The binder covers a patch on Odorant-binding protein 18a-7 from Drosophila willistoni where several helices and loops meet. The surface mixes aromatic and aliphatic side chains with charged ones. The binder, a helical miniprotein of 93 residues, meets it mainly with its second helix, with help from its third. All the structures and binding effects described here are computed, and none has been measured.

Target sequence: MKLFYLLIVSILMFNFCRCTDNEHFEACKKNLKISEAELDSIPRKVSIGDLSTNYRCFAKCLNEPYFGKDGKIDPKLIDNEDLRAKYVTCKNQYDNVEDVTGCDYGAYIQMCVYQE

Starting binder sequence: DKLAALAEELYDMIANGDLDPARLKALLDKILRVVQASMMRAHHTGQPEAYALLSEMNKIGKAMEKGVESGNKEEMMEMAERLEELSEEVAAL

Backbone model:
């Protein structure tokens, strides 16, 4: 009985975690009023100063699950090895950036991770 | 869908001998914008397989951008064919 209960709980927890990831992405879009068309229109090389405040805060919202207690990226929170390496590189480059809007750090990280 | 259609358009442009650098760069820029947005979506929605394919598409598209001025049709067609294949693999996920 305990084994079956543990299996059921494990299956539910796995599915719940997957739904939470997608729900977080959709919640960030909704709360910051970011459309899918807007996501497709972002220039490949753009200064974060040319990004709207709403988009910068969207980028922060997406990356909040990866923030440590100091409000900076904690690479241990990123499970994928290739992505973690990109986040480490970007963290080293932008951890000390001036954050005027409260959302600039997250925007710098987001744009850095998806550049070459 | 959208990415596959753009990749096919690029292949057709090159195959028809339309190698104008400005038109090629404009279409490649459009493709790479969609690839970048799709990489971001794939990452933040937990789709590592899609991310990997899109990352390869990003590398190929950038190599094509560097090669636009050289005008080697055979090399550009080979890269465009790979890009179209990857776009179809992404769509199949």
């Amino acid at each position: 009985m305990k084994l079956f209960y543990l299996l059921i709980v494990s299956i539910l927890m796995f599915n719940f975690c997957r739904c939470t990831d997608n729900e977080h992405f959709e919640a960030c879009k909704k709360n910051l009023k970011i459309s899918e068309a807007e996501l497709d229109s972002i220039p490949r090389k753009v200064s974060i100063g040319d990004l709207s405040t709403n988009y910068r805060c969207f980028a922060k919202c997406l990356n909040e699950p990866y923030f440590g207690k100091d409000g900076k990226i904690d690479p241990k929170l990123i499970d994928n090895e290739d992505l973690r390496a990109k986040y480490v590189t970007c963290k080293n480059q932008y951890d000390n950036v001036e954050d005027v809007t409260g959302c600039d750090y997250g925007a710098y990280i987001q744009m850095c991770v998806y550049q070459e | 869908d959208k990415l596959a259609a753009l990749a096919e358009e690029l292949y057709d442009m090159i195959a028809n001998g339309d190698l104008d650098p400005a038109r090629l760069k404009a279409l490649l820029d459009k493709i790479l914008r969609v690839v970048q947005a799709s990489m971001m979506r794939a990452h933040h929605t937990g789709q590592p397989e899609a991310y990997a394919l899109l990352s390869e598409m990003n590398k190929i598209g950038k190599a094509m951008e560097k090669g636009v001025e050289s005008g080697n049709k055979e090399e550009m067609m080979e890269m465009a064919e790979r890009l179209e294949e990857l776009s179809e693999e992404v769509a199949a996920l």

Each step makes one or two substitutions in the best design so far and is compared with that design.

Step 1 makes D29N and L32F in the binder's second helix, and predicted binding is weaker. D29 forms a salt bridge with R44, in a target loop, whereas the neutral asparagine only grazes it. Phenylalanine lies against R44, as leucine does. Either the lost charge or the added bulk could be responsible.

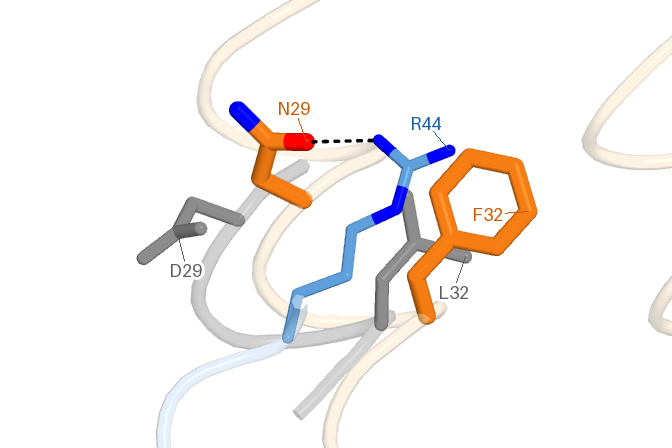
D29N and L32F beside target R44, with old side chains in gray, new ones in orange and target residues in blue. Dashes in these pictures mark polar contacts in a single prediction; a bond that most other predictions lack is treated as absent in the text.

Step 2 pairs K2P in the first helix with E65Q in the third, and predicted affinity is about the same. Binder position 2 has no steady target contact in either form. Glutamine gives up E65's salt bridge to target R44, while binder Q36 gains a hydrogen bond to that arginine, which may compensate. The starting design stays.

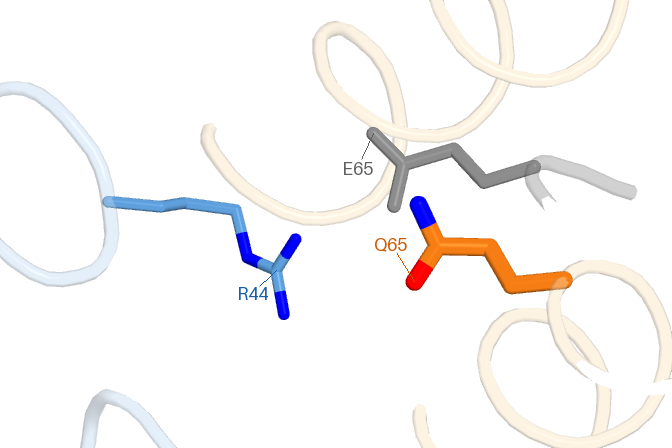
E65Q beside target R44.

With M40Y and R41K in the second helix, step 3 comes out behind in the prediction. Binder M40 nestles among target F25, L39, L62 and Y114, and binder R41 pairs with the target's acidic E36 and D40. The variant cannot be placed reliably on the target, so its contacts offer no explanation.

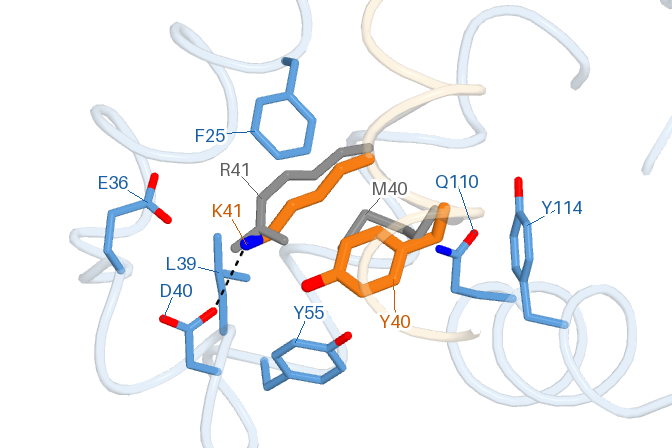
M40Y and R41K, with target residues including F25, E36, L39, D40 and Y114.

Step 4 tries M39W, also in the second helix, and scores below the starting design. Methionine rests against target Y114. Tryptophan keeps that contact and reaches target K86, but binder M40 loses touch with target F25. The rigid ring may nudge the helix out of position.

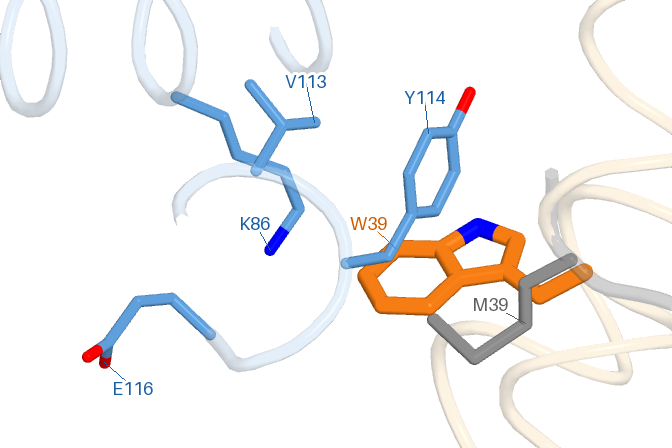
M39W with target K86, V113, Y114 and E116.

In step 5, R41N makes predicted binding much weaker. Arginine's long chain leans on target L39 while its charged tip pairs with target E36 and D40. Asparagine is short and neutral, and the model finds no dependable placement for this binder. Because the substitution comes alone, it directly shows that position 41 matters, probably through reach and charge.

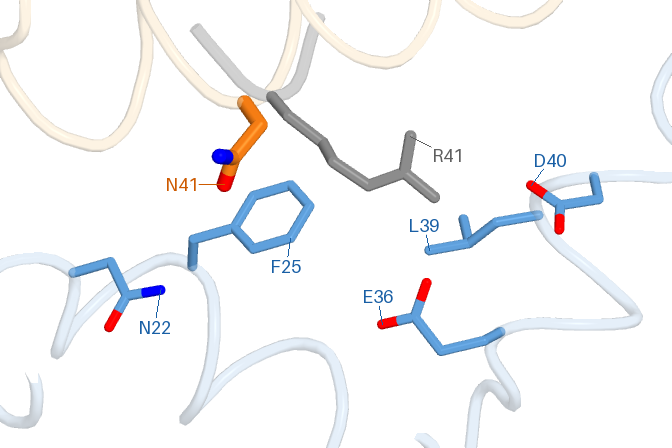
R41N with target N22, F25, E36, L39 and D40.

Step 6 combines D29Y and Q36M in the second helix, leaving predicted affinity essentially level. Tyrosine trades the salt bridge with target R44 for close contact and a hydrogen bond to its backbone. Methionine keeps Q36's contact with target Y114 and also touches R44. The D29 salt bridge thus seems replaceable when other contacts fill in. Neither substitution is kept.

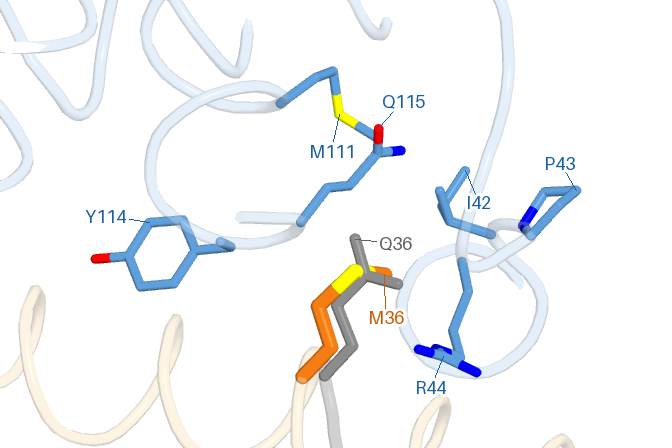
Q36M with target residues including I42, P43, R44 and Y114.

Step 7 makes M40I in the second helix and P48M in the third, and predicted binding is stronger. Of methionine's hydrophobic neighbors on the target, isoleucine retains only Y114. P48 has no steady target contact, but M48 reaches target N80, and binder Q36 gains a hydrogen bond to the backbone of target Y114. A compact side chain at 40 may seat the helix better, or the longer one at 48 may supply the gain. Both are carried forward.

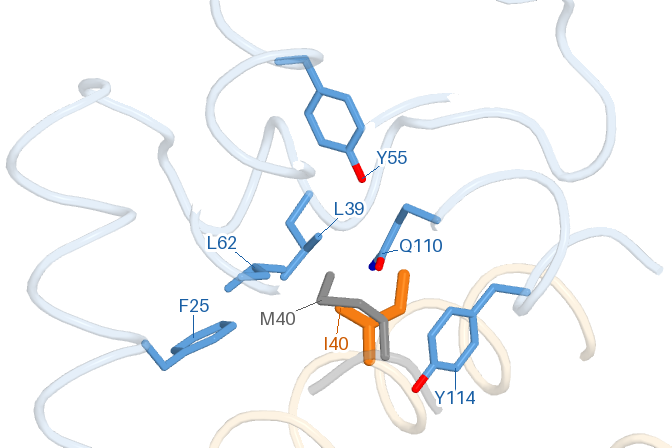
M40I with target residues including F25, L39, L62 and Y114.

Y51L, in the third helix, is step 8, and it ties with the best design so far in the prediction. Tyrosine hydrogen-bonds to target D82 and touches target L83 and Y114. Leucine keeps only L83, which binder M48 now meets as well. The ring and its hydroxyl appear dispensable, though the substitution is not adopted.

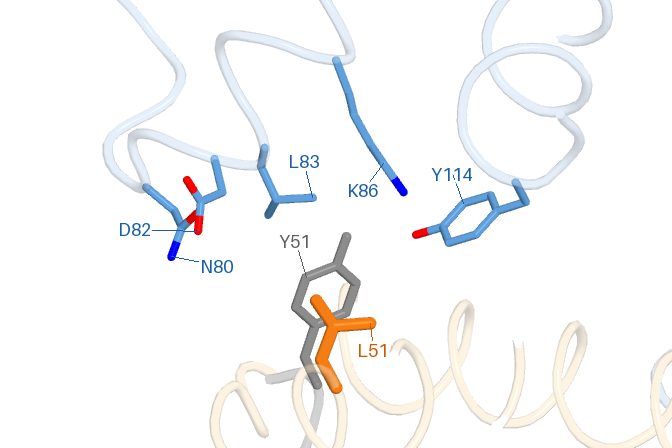
Y51L with target N80, D82, L83, K86 and Y114.

Step 9 brings R41K and T45Y to the second helix, and predicted affinity is far lower. Lysine keeps arginine's contacts with target F25 and E36 but loses L39 and the salt bridge to D40. Tyrosine preserves threonine's contacts with target N22 and F25 and adds a hydrogen bond to E26. Lysine may be a poor stand-in for arginine's broad, flat tip, although the bulky tyrosine could also carry a cost.

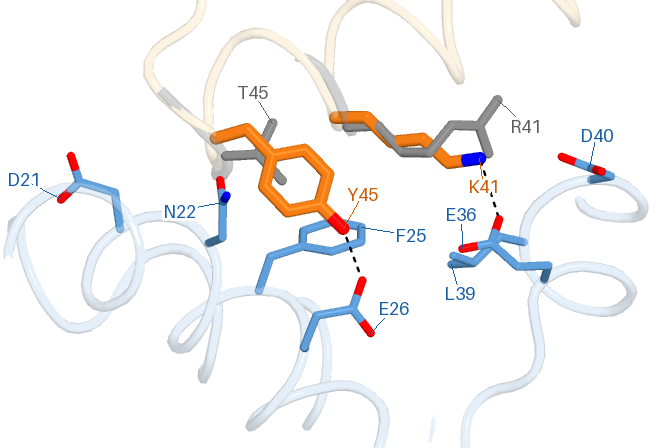
R41K and T45Y with target residues including N22, F25, E26, E36 and D40.

Step 10, L32N with R41E, falls far behind in the prediction. Asparagine still touches target R44, though it offers less nonpolar surface than leucine. Glutamate loses the salt bridges at binder position 41 and puts a negative charge near target E26 and E36. Repulsion is a likely contributor, consistent with step 5 in suggesting that this site prefers a positive partner.

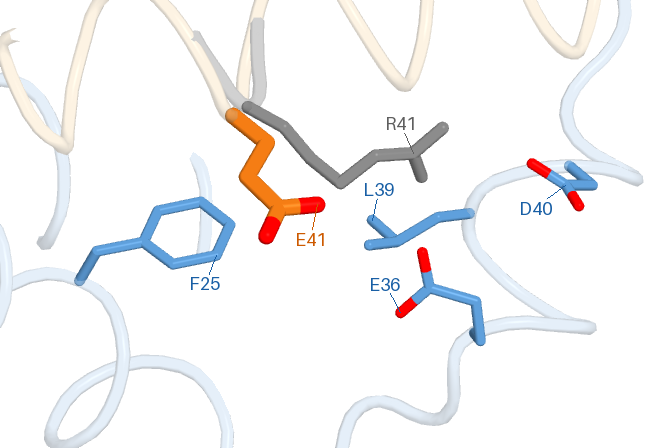
R41E with target F25, E36, L39 and D40.

Step 11 makes Q36R in the second helix and Y51M in the third, and predicted affinity is higher. Glutamine hydrogen-bonds to the backbone of target Y114. Arginine instead bonds to the backbone of target I42 and P43 while lying against I42 and Y114, a natural role for a long side chain tipped with hydrogen-bond donors. M51 loses tyrosine's bond to target D82 and only brushes L83 and Y114. Binder R41 also lets go of target D40, so that salt bridge seems optional. The contacts suggest R36 as the source of the gain, without isolating it. Both substitutions are kept.

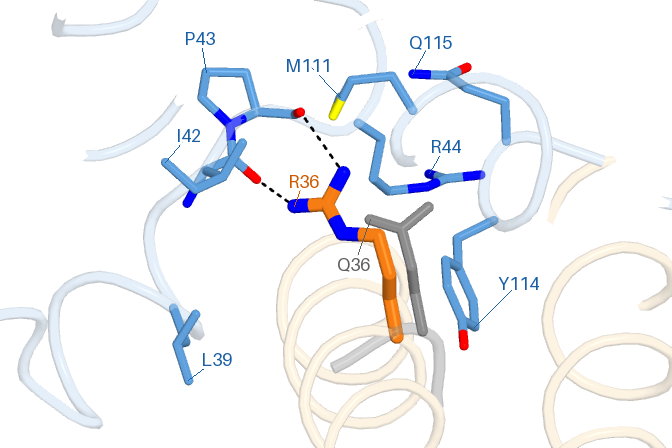
Q36R with target residues including I42, P43, R44 and Y114.

In step 12, H43M in the second helix and K62D in the third score far below the best design so far. Histidine hydrogen-bonds to target Y66 and Y114 and fits against Y66, L83 and Y87. Methionine touches only target L83 and V113. D62 gains a salt bridge to target R44, which lysine scarcely reaches, yet that does not rescue the pair. Losing histidine's polar ring among the tyrosines is the more plausible cause.

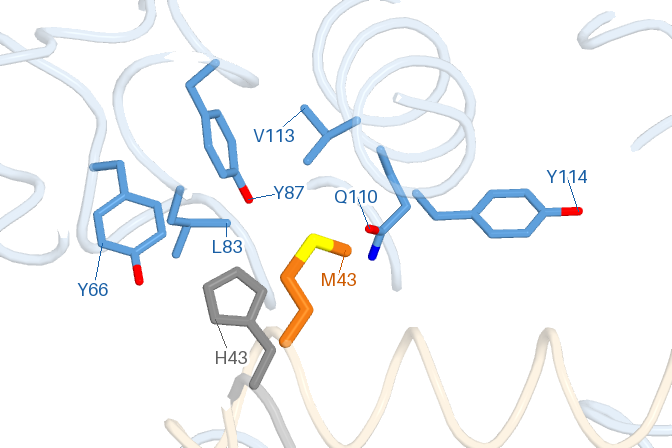
H43M with target residues including Y66, L83, Y87, V113 and Y114.

Step 13 is K30R, in the second helix, and predicted binding hardly moves. Neither side chain contacts the target steadily, and the charge is conserved. Lysine stays.

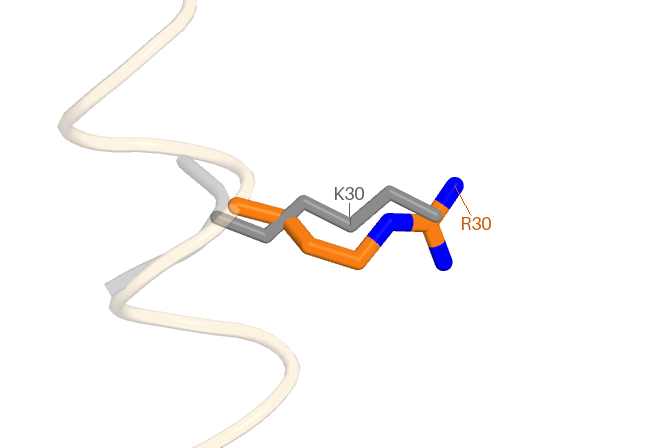
K30R, with no target residue close enough to be drawn.

Step 14 applies R36Q and R41K, and predicted binding is much weaker. Glutamine returns to the backbone of target Y114, abandoning I42 and P43. Lysine holds target F25 and E36 but misses the salt bridge that R41 makes to target E26 in this design. The result supports arginine at these positions without showing which matters more.

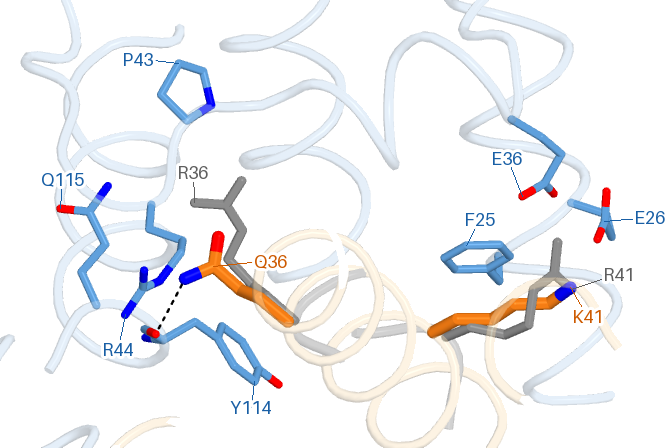
R36Q and R41K with target residues including F25, E26, E36, P43 and Y114.

Step 15 makes N58Q in the third helix and comes out ahead in the prediction. Asparagine has no steady target contact. Glutamine, longer by one methylene, hydrogen-bonds to the backbone of target Y114 and rests against target E116. Binder H44 and M51 also gain contacts with Y114. The same amide chemistry with more reach seems to be what helps, and Q58 is carried forward.

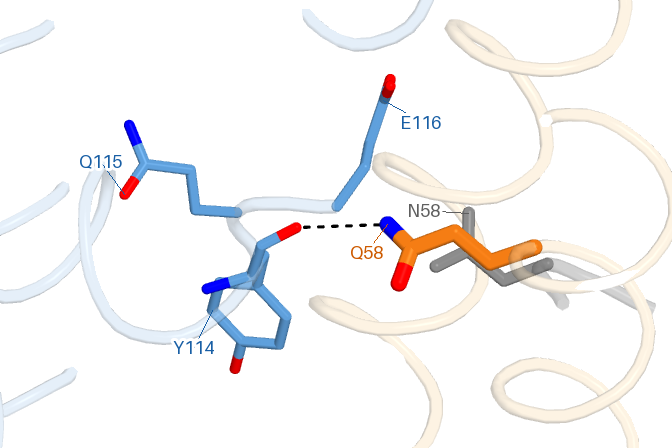
N58Q with target Y114, Q115 and E116.

With D29Q and L32W in step 16, predicted affinity is much lower. Glutamine loses the salt bridge to target R44 and makes no steady contact in its place. Tryptophan still touches R44, but binder R33 loses its own contact with that arginine and its bond to the backbone of target S41. As in step 1, a neutral amide at 29 plus an aromatic at 32 appears to suit this loop poorly.

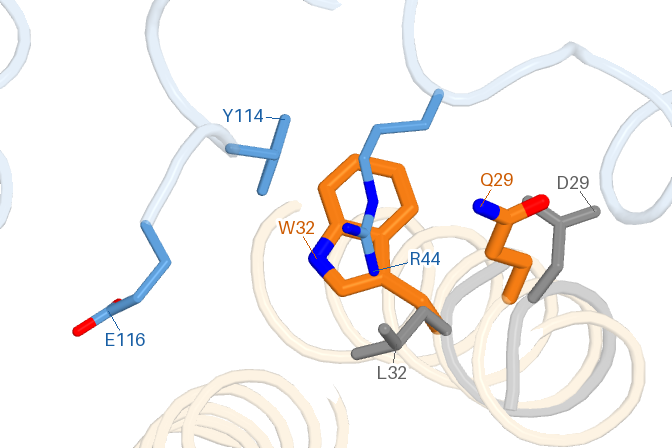
D29Q and L32W with target R44, Y114 and E116.

Step 17 combines R36A and H43Y, and scores below the best design so far. Alanine touches target Y114 but cannot bond to the backbone of target I42 and P43. Tyrosine stays against target Y66 and L83, yet loses Y87 and histidine's hydrogen bonds to Y66 and Y114. Both substitutions remove polar anchors, so either could explain the decline.

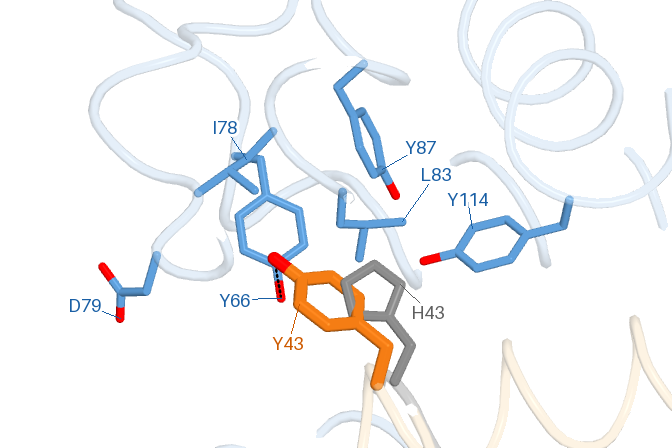
H43Y with target residues including Y66, L83, Y87 and Y114.

Step 18 places A15E in the first helix, with no appreciable change in predicted affinity. Neither residue has a steady target contact, so the new charge probably goes unfelt at the interface. Alanine stays.

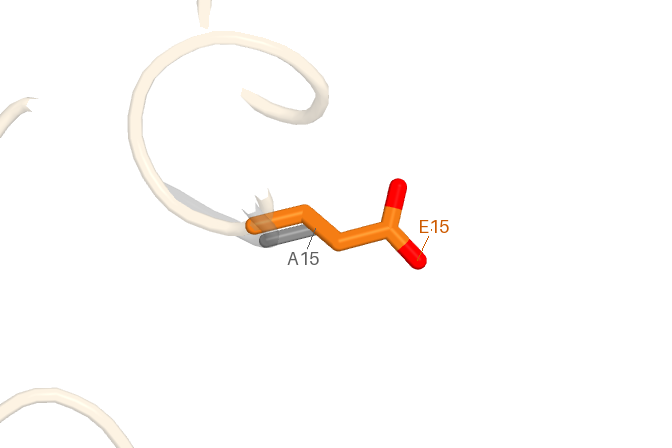
A15E, with no target residue near enough to be drawn.

Step 19 makes M51Y and K62V in the third helix, and predicted binding is about as strong as before. Tyrosine keeps methionine's contact with target Y114 and adds L83. Valine still touches target E116, losing lysine's salt bridge to it but also removing a positive charge near target R44. Those effects may cancel, and neither substitution is kept.

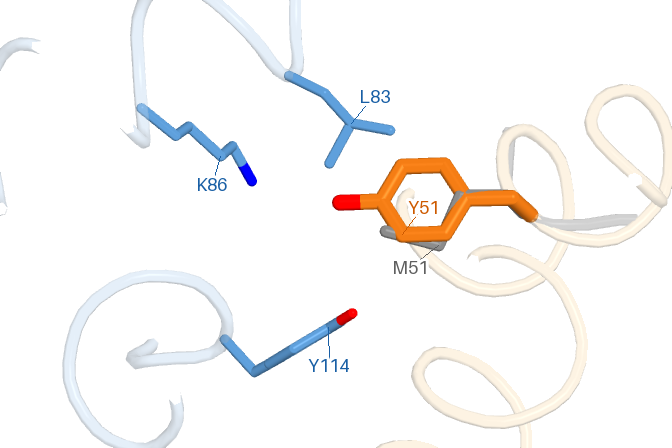
M51Y with target L83, K86 and Y114.

The best design overall is the one from step 15, carrying Q36R, M40I, P48M, Y51M and N58Q. It scores far above the starting design in the prediction, and its interface is modelled with confidence.

Final binder sequence: DKLAALAEELYDMIANGDLDPARLKALLDKILRVVRASMIRAHHTGQMEAMALLSEMQKIGKAMEKGVESGNKEEMMEMAERLEELSEEVAAL

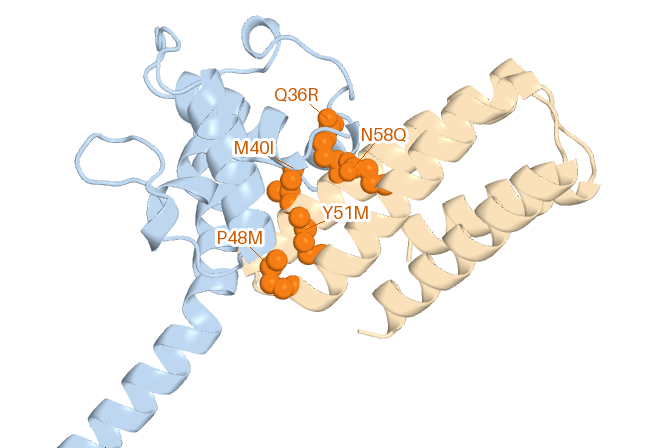
The final complex, with the target in pale blue, the binder in pale orange and side chains that differ from the start as orange spheres.

For this target, the predictions favor a binder that surrounds target Y114 and anchors on either side of it. The clearest evidence, from single substitutions, supports arginine at binder position 41, facing target F25 and the acidic patch around E36, and glutamine at 58, reaching the backbone of target Y114. Paired substitutions support arginine at 36 for the backbone of target I42 and P43, histidine at 43 among the target's tyrosines, and isoleucine at 40 together with methionine at 48. Binder H44 also lies in the interface, but its importance is untested. Aspartate at 29 and leucine at 32 suit target R44, while binder positions 51, 62 and 65 appear more forgiving, and 15 and 30 lie outside the interface.

The predictions argue against a short neutral residue at binder position 41, tryptophan at 39, and an amide at 29 combined with an aromatic at 32. They also disfavor every tested pair that puts lysine or glutamate at 41, or replaces histidine at 43, even when the pair gains a new hydrogen bond or salt bridge.